The target was POP5 from Hypocreales fungi, a protein subunit shared by the RNA-processing enzymes RNase P and RNase MRP. Its site was a largely hydrophobic surface on two helices, bordered by loops and a strand.

Target sequence: MVRIKERYLLVNIVYPPEATSRASSKVPDLVVHRQPTIERLTPQALLKAIRTEAALLFGDYGAGALEGHLTVKYLSLATSTFILRCSRAHYQILWASLTFMDRVPVKDGRPCIFRVVRRSLI

The starting design was a helical minibinder of 78 residues: QEEILKYITKRLKKYPFERLIYILENLIELLKRYDSNEIIKTIIKIIIKILEKKSKKSGENPYEIKKKIKIFKKIIKD

In silico complex, binder last:
């Protein structure tokens, strides 16, 4: 029996702070309030965007690598958080793709960062 | 392969310094945690070259950018 090792990625959708606001006071990084995602992002749109980015960065290999084993295990718009499951072999492709994505992948989606917070083994 | 890198370079040139630094930090973190990937290493090198060129044309934070670039180059060479 072939043992398949999978990775779980916890990803935060981080919207640029209004750091250019005139308040100029610094909010400590430890007190970061998660902005909700108001866009109607679905797991299907998220997966499509990730695969599209992988194809742009790594060609057909990248798109094919994320086919079939990439799933959305959890998506919360209220907390701007999602969890992906992928094969161990394709984790680097997935992380790089998320790093290059710069908007919520819907029509008129806000600029954002897809920050990978933690992975888990086993 | 060559065409993919040309596309990536064109896309990266349009990003501001902050976005390029963010991408670079994430890709370096990825290399530190996992086996090296030649495409990712190549992208890192492209970003560093773009940052160096932007630093020459702009007076915008040239010291901090040069400092970060030096650190990144050291990490890549292992």

Nothing here was tested in a lab, so all structures and binding effects are model predictions. Mutations always refer to the binder, and each design was made from the running best and compared with it.

## Design 1

L30→I/N37→H outperformed the start in silico. On the binder's second helix, L30 had rested against target Y91, Q92 and W95, and isoleucine traded Y91 for A96. In the following loop, N37 had only grazed target Q92, whereas histidine reached F58 and Y61. Binder I40 also picked up target F58. Either mutation could have improved the packing, and both were carried forward.

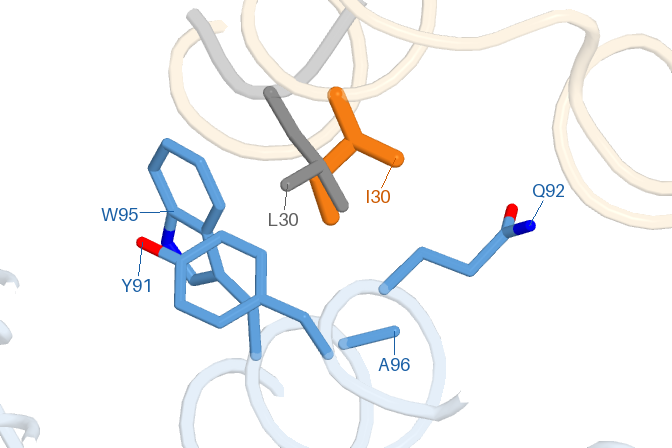
L30→I beside target Y91, Q92, W95 and A96, with the old side chain gray, the new one orange and target residues blue. The close-ups each come from a single predicted structure, whose polar contacts are dashed; the text goes by what most predictions agree on, which may be fewer bonds.

## Design 2

R11→H/Y22→P scored far below the running best, and the model could not place the binder with confidence. R11, on the first helix, had formed a salt bridge with target E53 and a hydrogen bond to the F100 backbone. Y22, on the second, had lain against target T99 and I113 and bonded to the F114 backbone. Histidine is shorter than arginine and mostly neutral, and proline disrupts helices, so either could have been responsible.

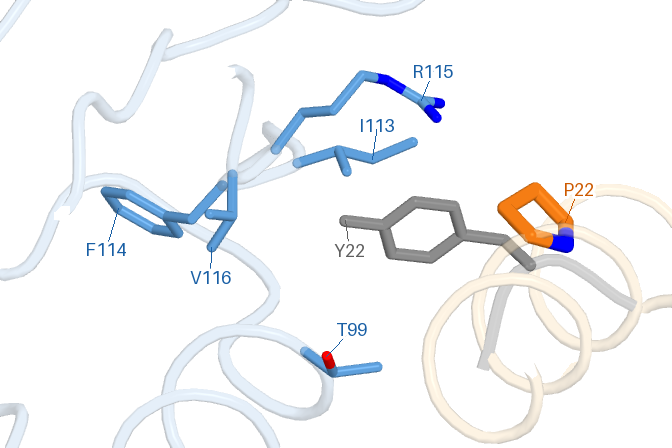
Y22→P with target T99, I113, F114, R115 and V116.

## Design 3

The calculation strongly disfavored N26→S/I30→Y, which yielded no reliable binding pose. On the second helix, N26 had hydrogen-bonded to target W95 and touched T99, with I30 sitting one turn along. Serine may have been too short to reach, or tyrosine too bulky to fit beside target W95 and A96.

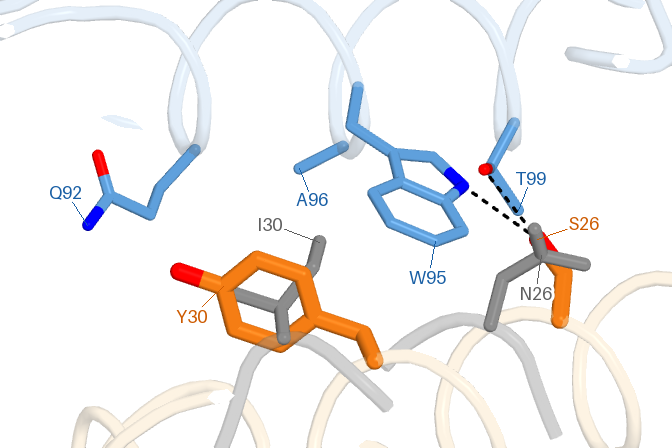
I30→Y and N26→S with target Q92, W95, A96 and T99.

## Design 4

Y22→N/I30→N was predicted to weaken binding greatly. N22 only brushed target I113, and N30 kept W95 but lost Q92 and A96. Hydrogen bonds from binder R11, Y15 and N26 also disappeared. Small polar amides probably could not replace the nonpolar surface of the ring and the isoleucine.

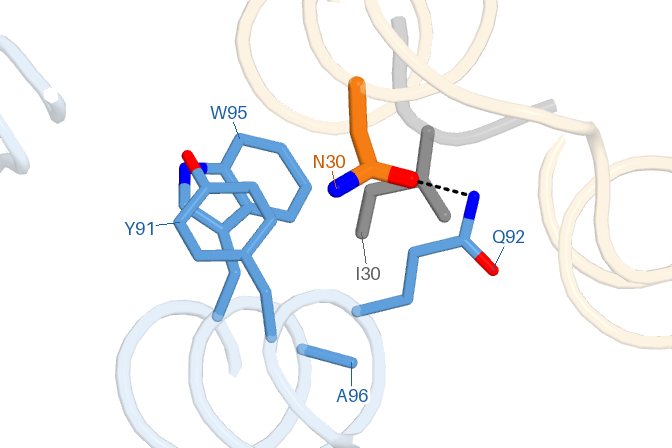
I30→N with target Y91, Q92, W95 and A96.

## Design 5

N26→E/Y34→G was superior by the score and became the running best. E26 preserved the contacts with target W95 and T99 and added a salt bridge to R118, as a longer, acidic side chain can. At the end of the second helix, glycine gave up the tyrosine's packing against target Y91, but the backbones of binder I30 and D35 gained hydrogen bonds to Q92. The new charge pair, a closer backbone approach or both may have outweighed that loss and reduced contact from binder I8 and Y22.

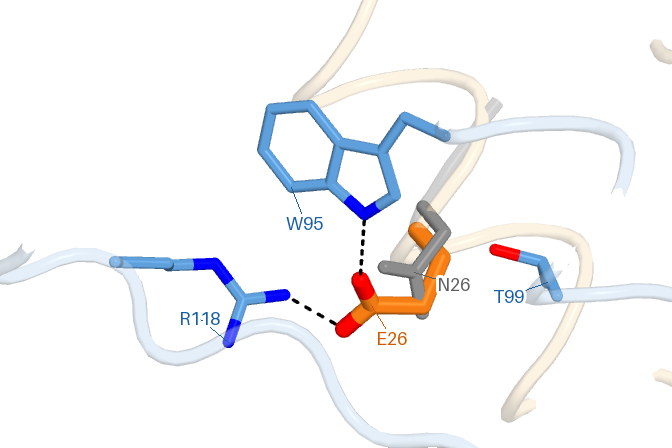
N26→E with target W95, T99 and R118.

## Design 6

E29→L/I30→L underperformed in silico. E29, on the second helix, had lain along target W95 and R118, but leucine found no lasting contact. L30 kept the same neighbors as isoleucine, yet lost its backbone hydrogen bond to target Q92. Binder R33 also left W95 and came near target R7, a like charge. Leucine's shape may have suited one or both positions poorly.

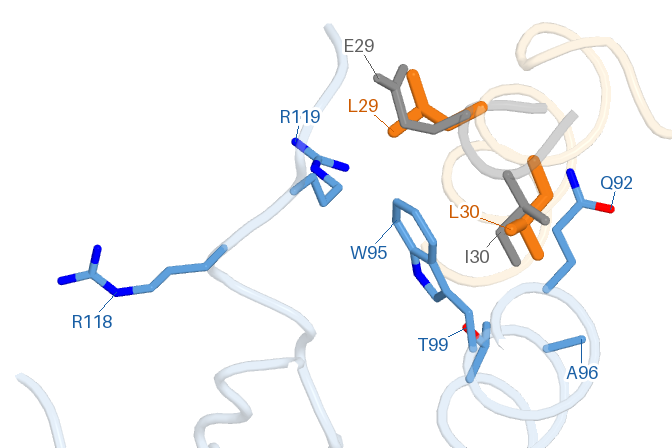
I30→L and E29→L with target Q92, W95, A96, T99, R118 and R119.

## Design 7

The calculation favored E29→M/I39→A, and both mutations were kept. Methionine held target W95 and R118 as glutamate had, suggesting that position 29 benefited from a long, flexible side chain, charged or not. On the third helix, A39 still touched target F58, while binder I43 gained F58 and I40 gained Q92. The smaller alanine may have let that helix settle closer, though its contribution was not isolated.

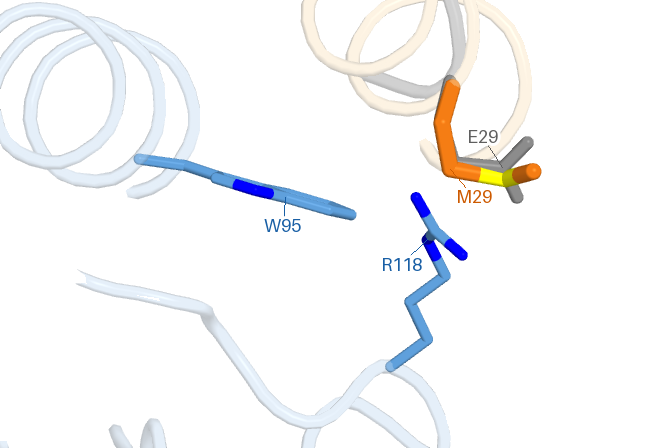
E29→M with target W95 and R118.

## Design 8

R11→N/Y22→Q was far inferior by the score. Asparagine lost the arginine's salt bridge to target E53 and its hold on F100, while glutamine merely skimmed I113 and R115. Binder R19 and R33 lost hydrogen bonds too. The amides presumably lacked the reach and charge useful at 11 and the broad ring useful at 22.

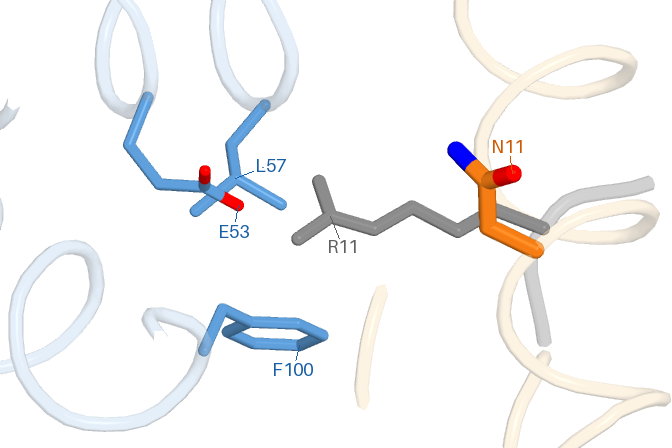
R11→N with target E53, L57 and F100.

## Design 9

D35→G was predicted to strengthen binding and became the running best. This loop residue hydrogen-bonded to target Q92 through its backbone both before and after, so the contacts did not explain the gain. Glycine tolerates unusual backbone angles and may have eased the turn between the second and third helices.

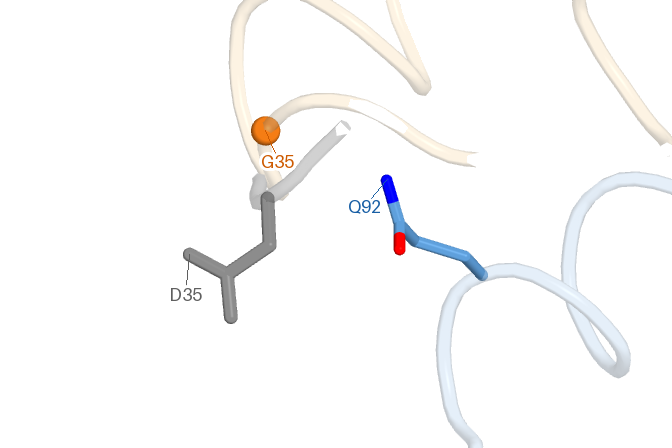
D35→G with target Q92.

## Design 10

P16→S scored about level with the running best and was not kept. Neither residue made lasting target contact from the loop after the first helix, where proline's rigidity seemed dispensable.

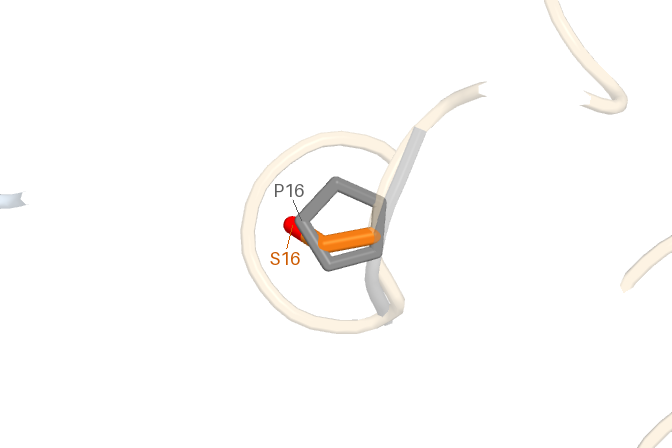
P16→S, with no target residue close enough to be drawn.

## Design 11

Y7→R/A39→S left predicted binding essentially unchanged, so the running best stayed. On the first helix, arginine gave up the tyrosine's contact with target L56, and binder R11 stopped packing against F100. Serine touched target F58 as alanine had. The L56 contact was probably minor, unless the two mutations offset each other.

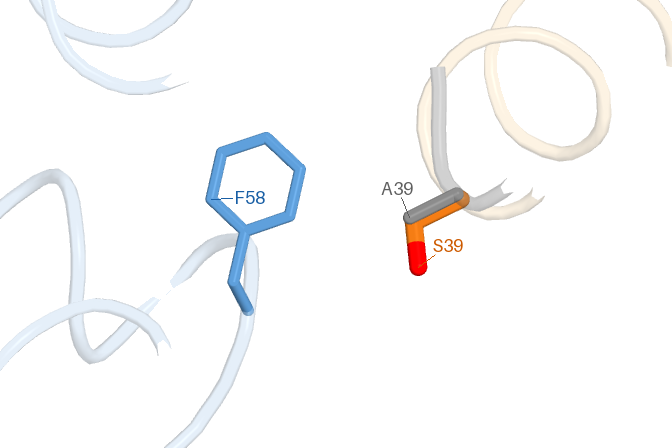
A39→S with target F58.

## Design 12

E26→D/G34→I underperformed by a wide margin in silico, and the binder shifted on the target. Aspartate kept the charge but only touched target W95, losing the hydrogen bond, the T99 contact and the R118 salt bridge. G34 had bonded to target Y91 through its backbone, whereas I34 lay against F58. Binder I23 and L27 came away from target F100 and A96, respectively. The shorter acid may have fallen out of reach, or the branched isoleucine may have displaced the helix.

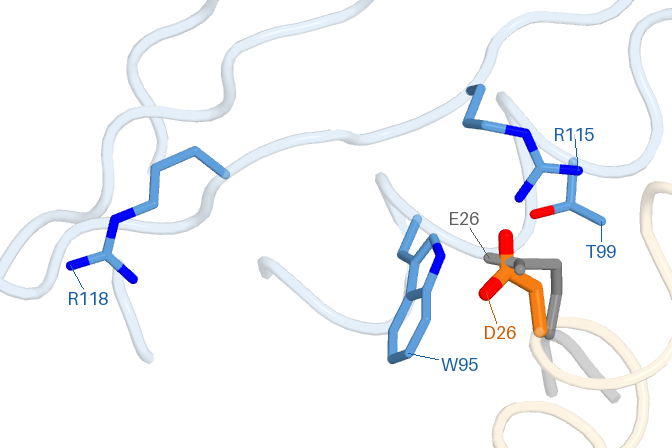
E26→D with target W95, T99, R115 and R118.

## Design 13

R11→I/E26→Q scored below the running best. Isoleucine made no sustained target contact. Glutamine retained target W95 and T99 but, being neutral, could not form the R118 salt bridge. Binder M29 and R33 also lost R118, and R33 came near the like-charged target R119. Losing the salt bridges to E53 and R118 together probably explained the drop.

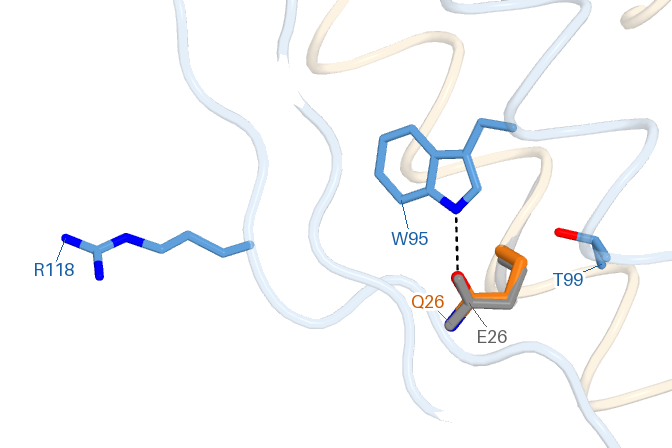
E26→Q with target W95, T99 and R118.

## Design 14

The calculation was indifferent to K10→R, which was not retained. The swap preserved a positive charge on the first helix, and neither side chain engaged the target steadily.

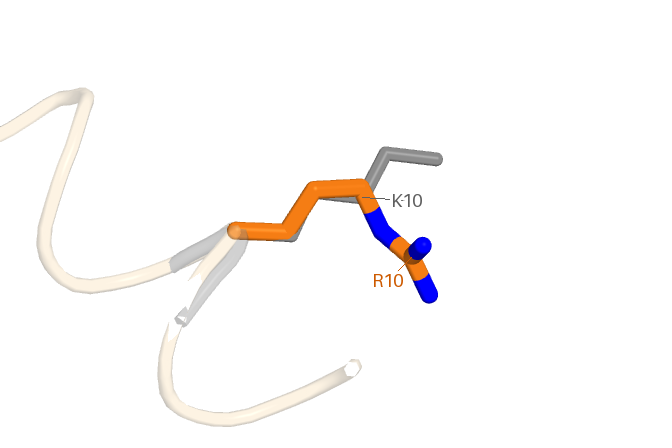
K10→R, with no target residue near enough to show.

## Design 15

K66→D roughly matched the running best in silico and was also left behind. It reversed a charge on the fourth helix, where the lack of stable target contact likely explained the tolerance.

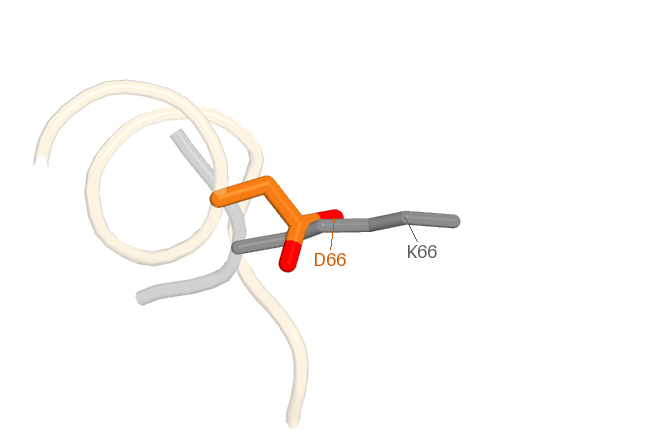
K66→D, with no target residue in drawing range.

## Design 16

R19→F/E26→M was predicted to weaken binding. Early in the second helix, R19 had donated hydrogen bonds to the backbone of target T99, F100 and M101, where carbonyls at the end of a helix suit a positive group. Phenylalanine's ring could not do this and only grazed T99 and I113. M26 kept target T99 but lost W95 and R118. Both positions seemed to need polar groups, though their effects could not be separated.

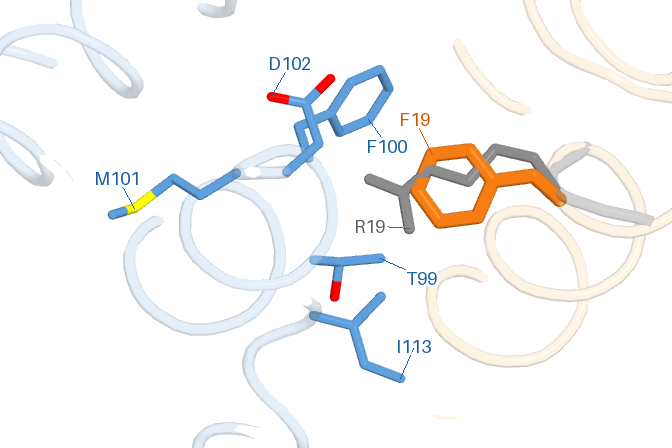
R19→F with target T99, F100, M101, D102 and I113.

## Design 17

L31→K/G34→V was inferior by the score. L31, on the second helix, had had only a glancing contact with target Q92, and lysine held none. Valine packed against target Y91 in place of glycine's backbone bond, while binder I30 and R33 lost hydrogen bonds to Q92, Y91 and R118. A side chain at 34 may have kept the helix end from approaching closely, though the lysine could also have contributed.

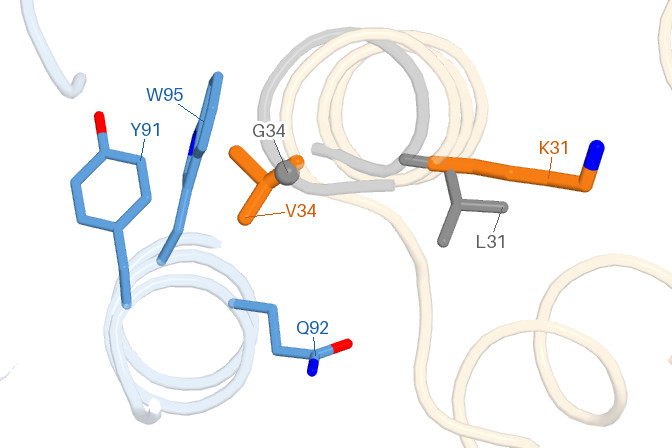
G34→V and L31→K with target Y91, Q92 and W95.

## Design 18

The calculation disfavored R19→Y/G34→Y. Y19 rested on target I113 but made none of the arginine's backbone hydrogen bonds. Y34 packed against target Y91, Q92 and W95 and bonded to Q92 through its backbone, yet binder I30 and R33 lost the same bonds as in design 17. The added aromatic packing apparently did not repay the polar losses.

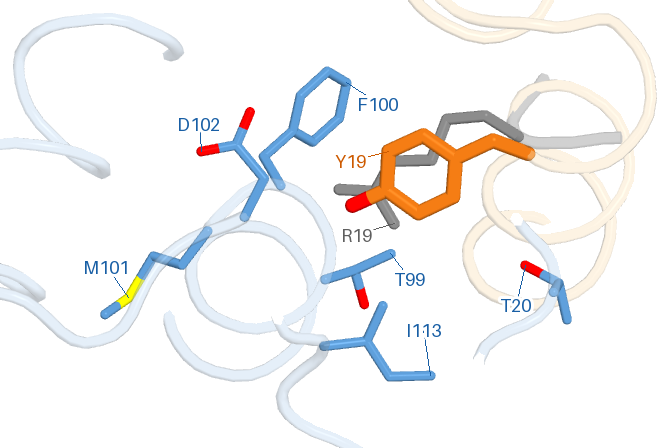
R19→Y with target T99, F100, M101, D102 and I113.

## Design 19

R33→V/I40→M scored below the running best. Near the end of the second helix, valine held on to target Y91 and W95 but lost the arginine's hydrogen bond to the R118 backbone. Binder E26 and M29 lost R118 as well, hinting that R33 had helped organize this edge of the site. On the third helix, M40 added target A96 to F58 and Q92, but binder I43 lost F58, so either mutation may have been costly.

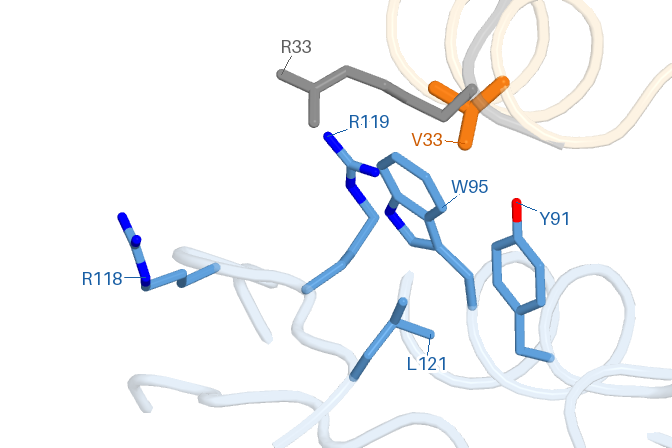
R33→V with target Y91, W95, R118, R119 and L121.

## Looking across the designs

The overall best was design 9, which carried N26→E/E29→M/L30→I/Y34→G/D35→G/N37→H/I39→A. It scored far above the start and had a confidently predicted interface.

Final sequence: QEEILKYITKRLKKYPFERLIYILEELIMILKRGGSHEAIKTIIKIIIKILEKKSKKSGENPYEIKKKIKIFKKIIKD

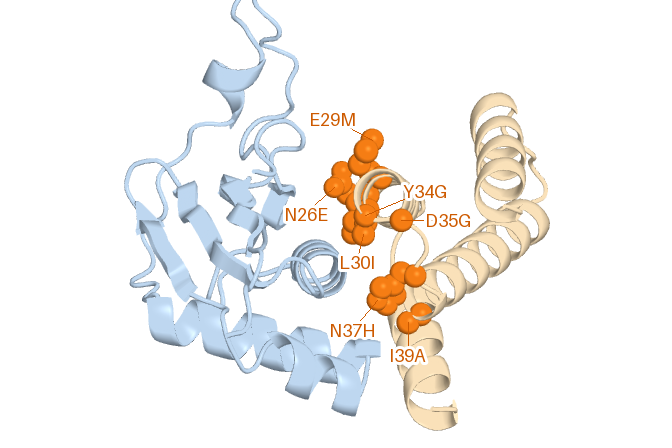
The whole final complex, with the target pale blue, the binder pale orange and side chains that differ from the start as orange spheres.

The predictions favored a hydrophobic core from the binder's second helix, with I23, L27 and I30 covering target W95, A96, T99 and F100. Y22 lay against target I113 and the flexible M29 along W95 and R118. From the third helix, I40, I43 and a small residue at 39 met target F58.

Around that core, the calculation favored long, charged side chains on the binder: R11 for target E53, R19 for the backbone from T99 to M101, E26 for W95 and R118, and R33 for the R118 backbone. It also favored glycines at 34 and 35, where the binder's backbone bonded to target Y91 and Q92. Binder positions 10, 16 and 66 tolerated the substitutions tried.

The predictions argued against shortening or neutralizing those charged residues, putting proline or an amide at 22, using leucine at 29, replacing I30 with leucine, tyrosine or asparagine, and adding bulk at 34. Apart from the gain with D35→G, every rise or fall came from paired mutations, so most of these single-position preferences remain inferences.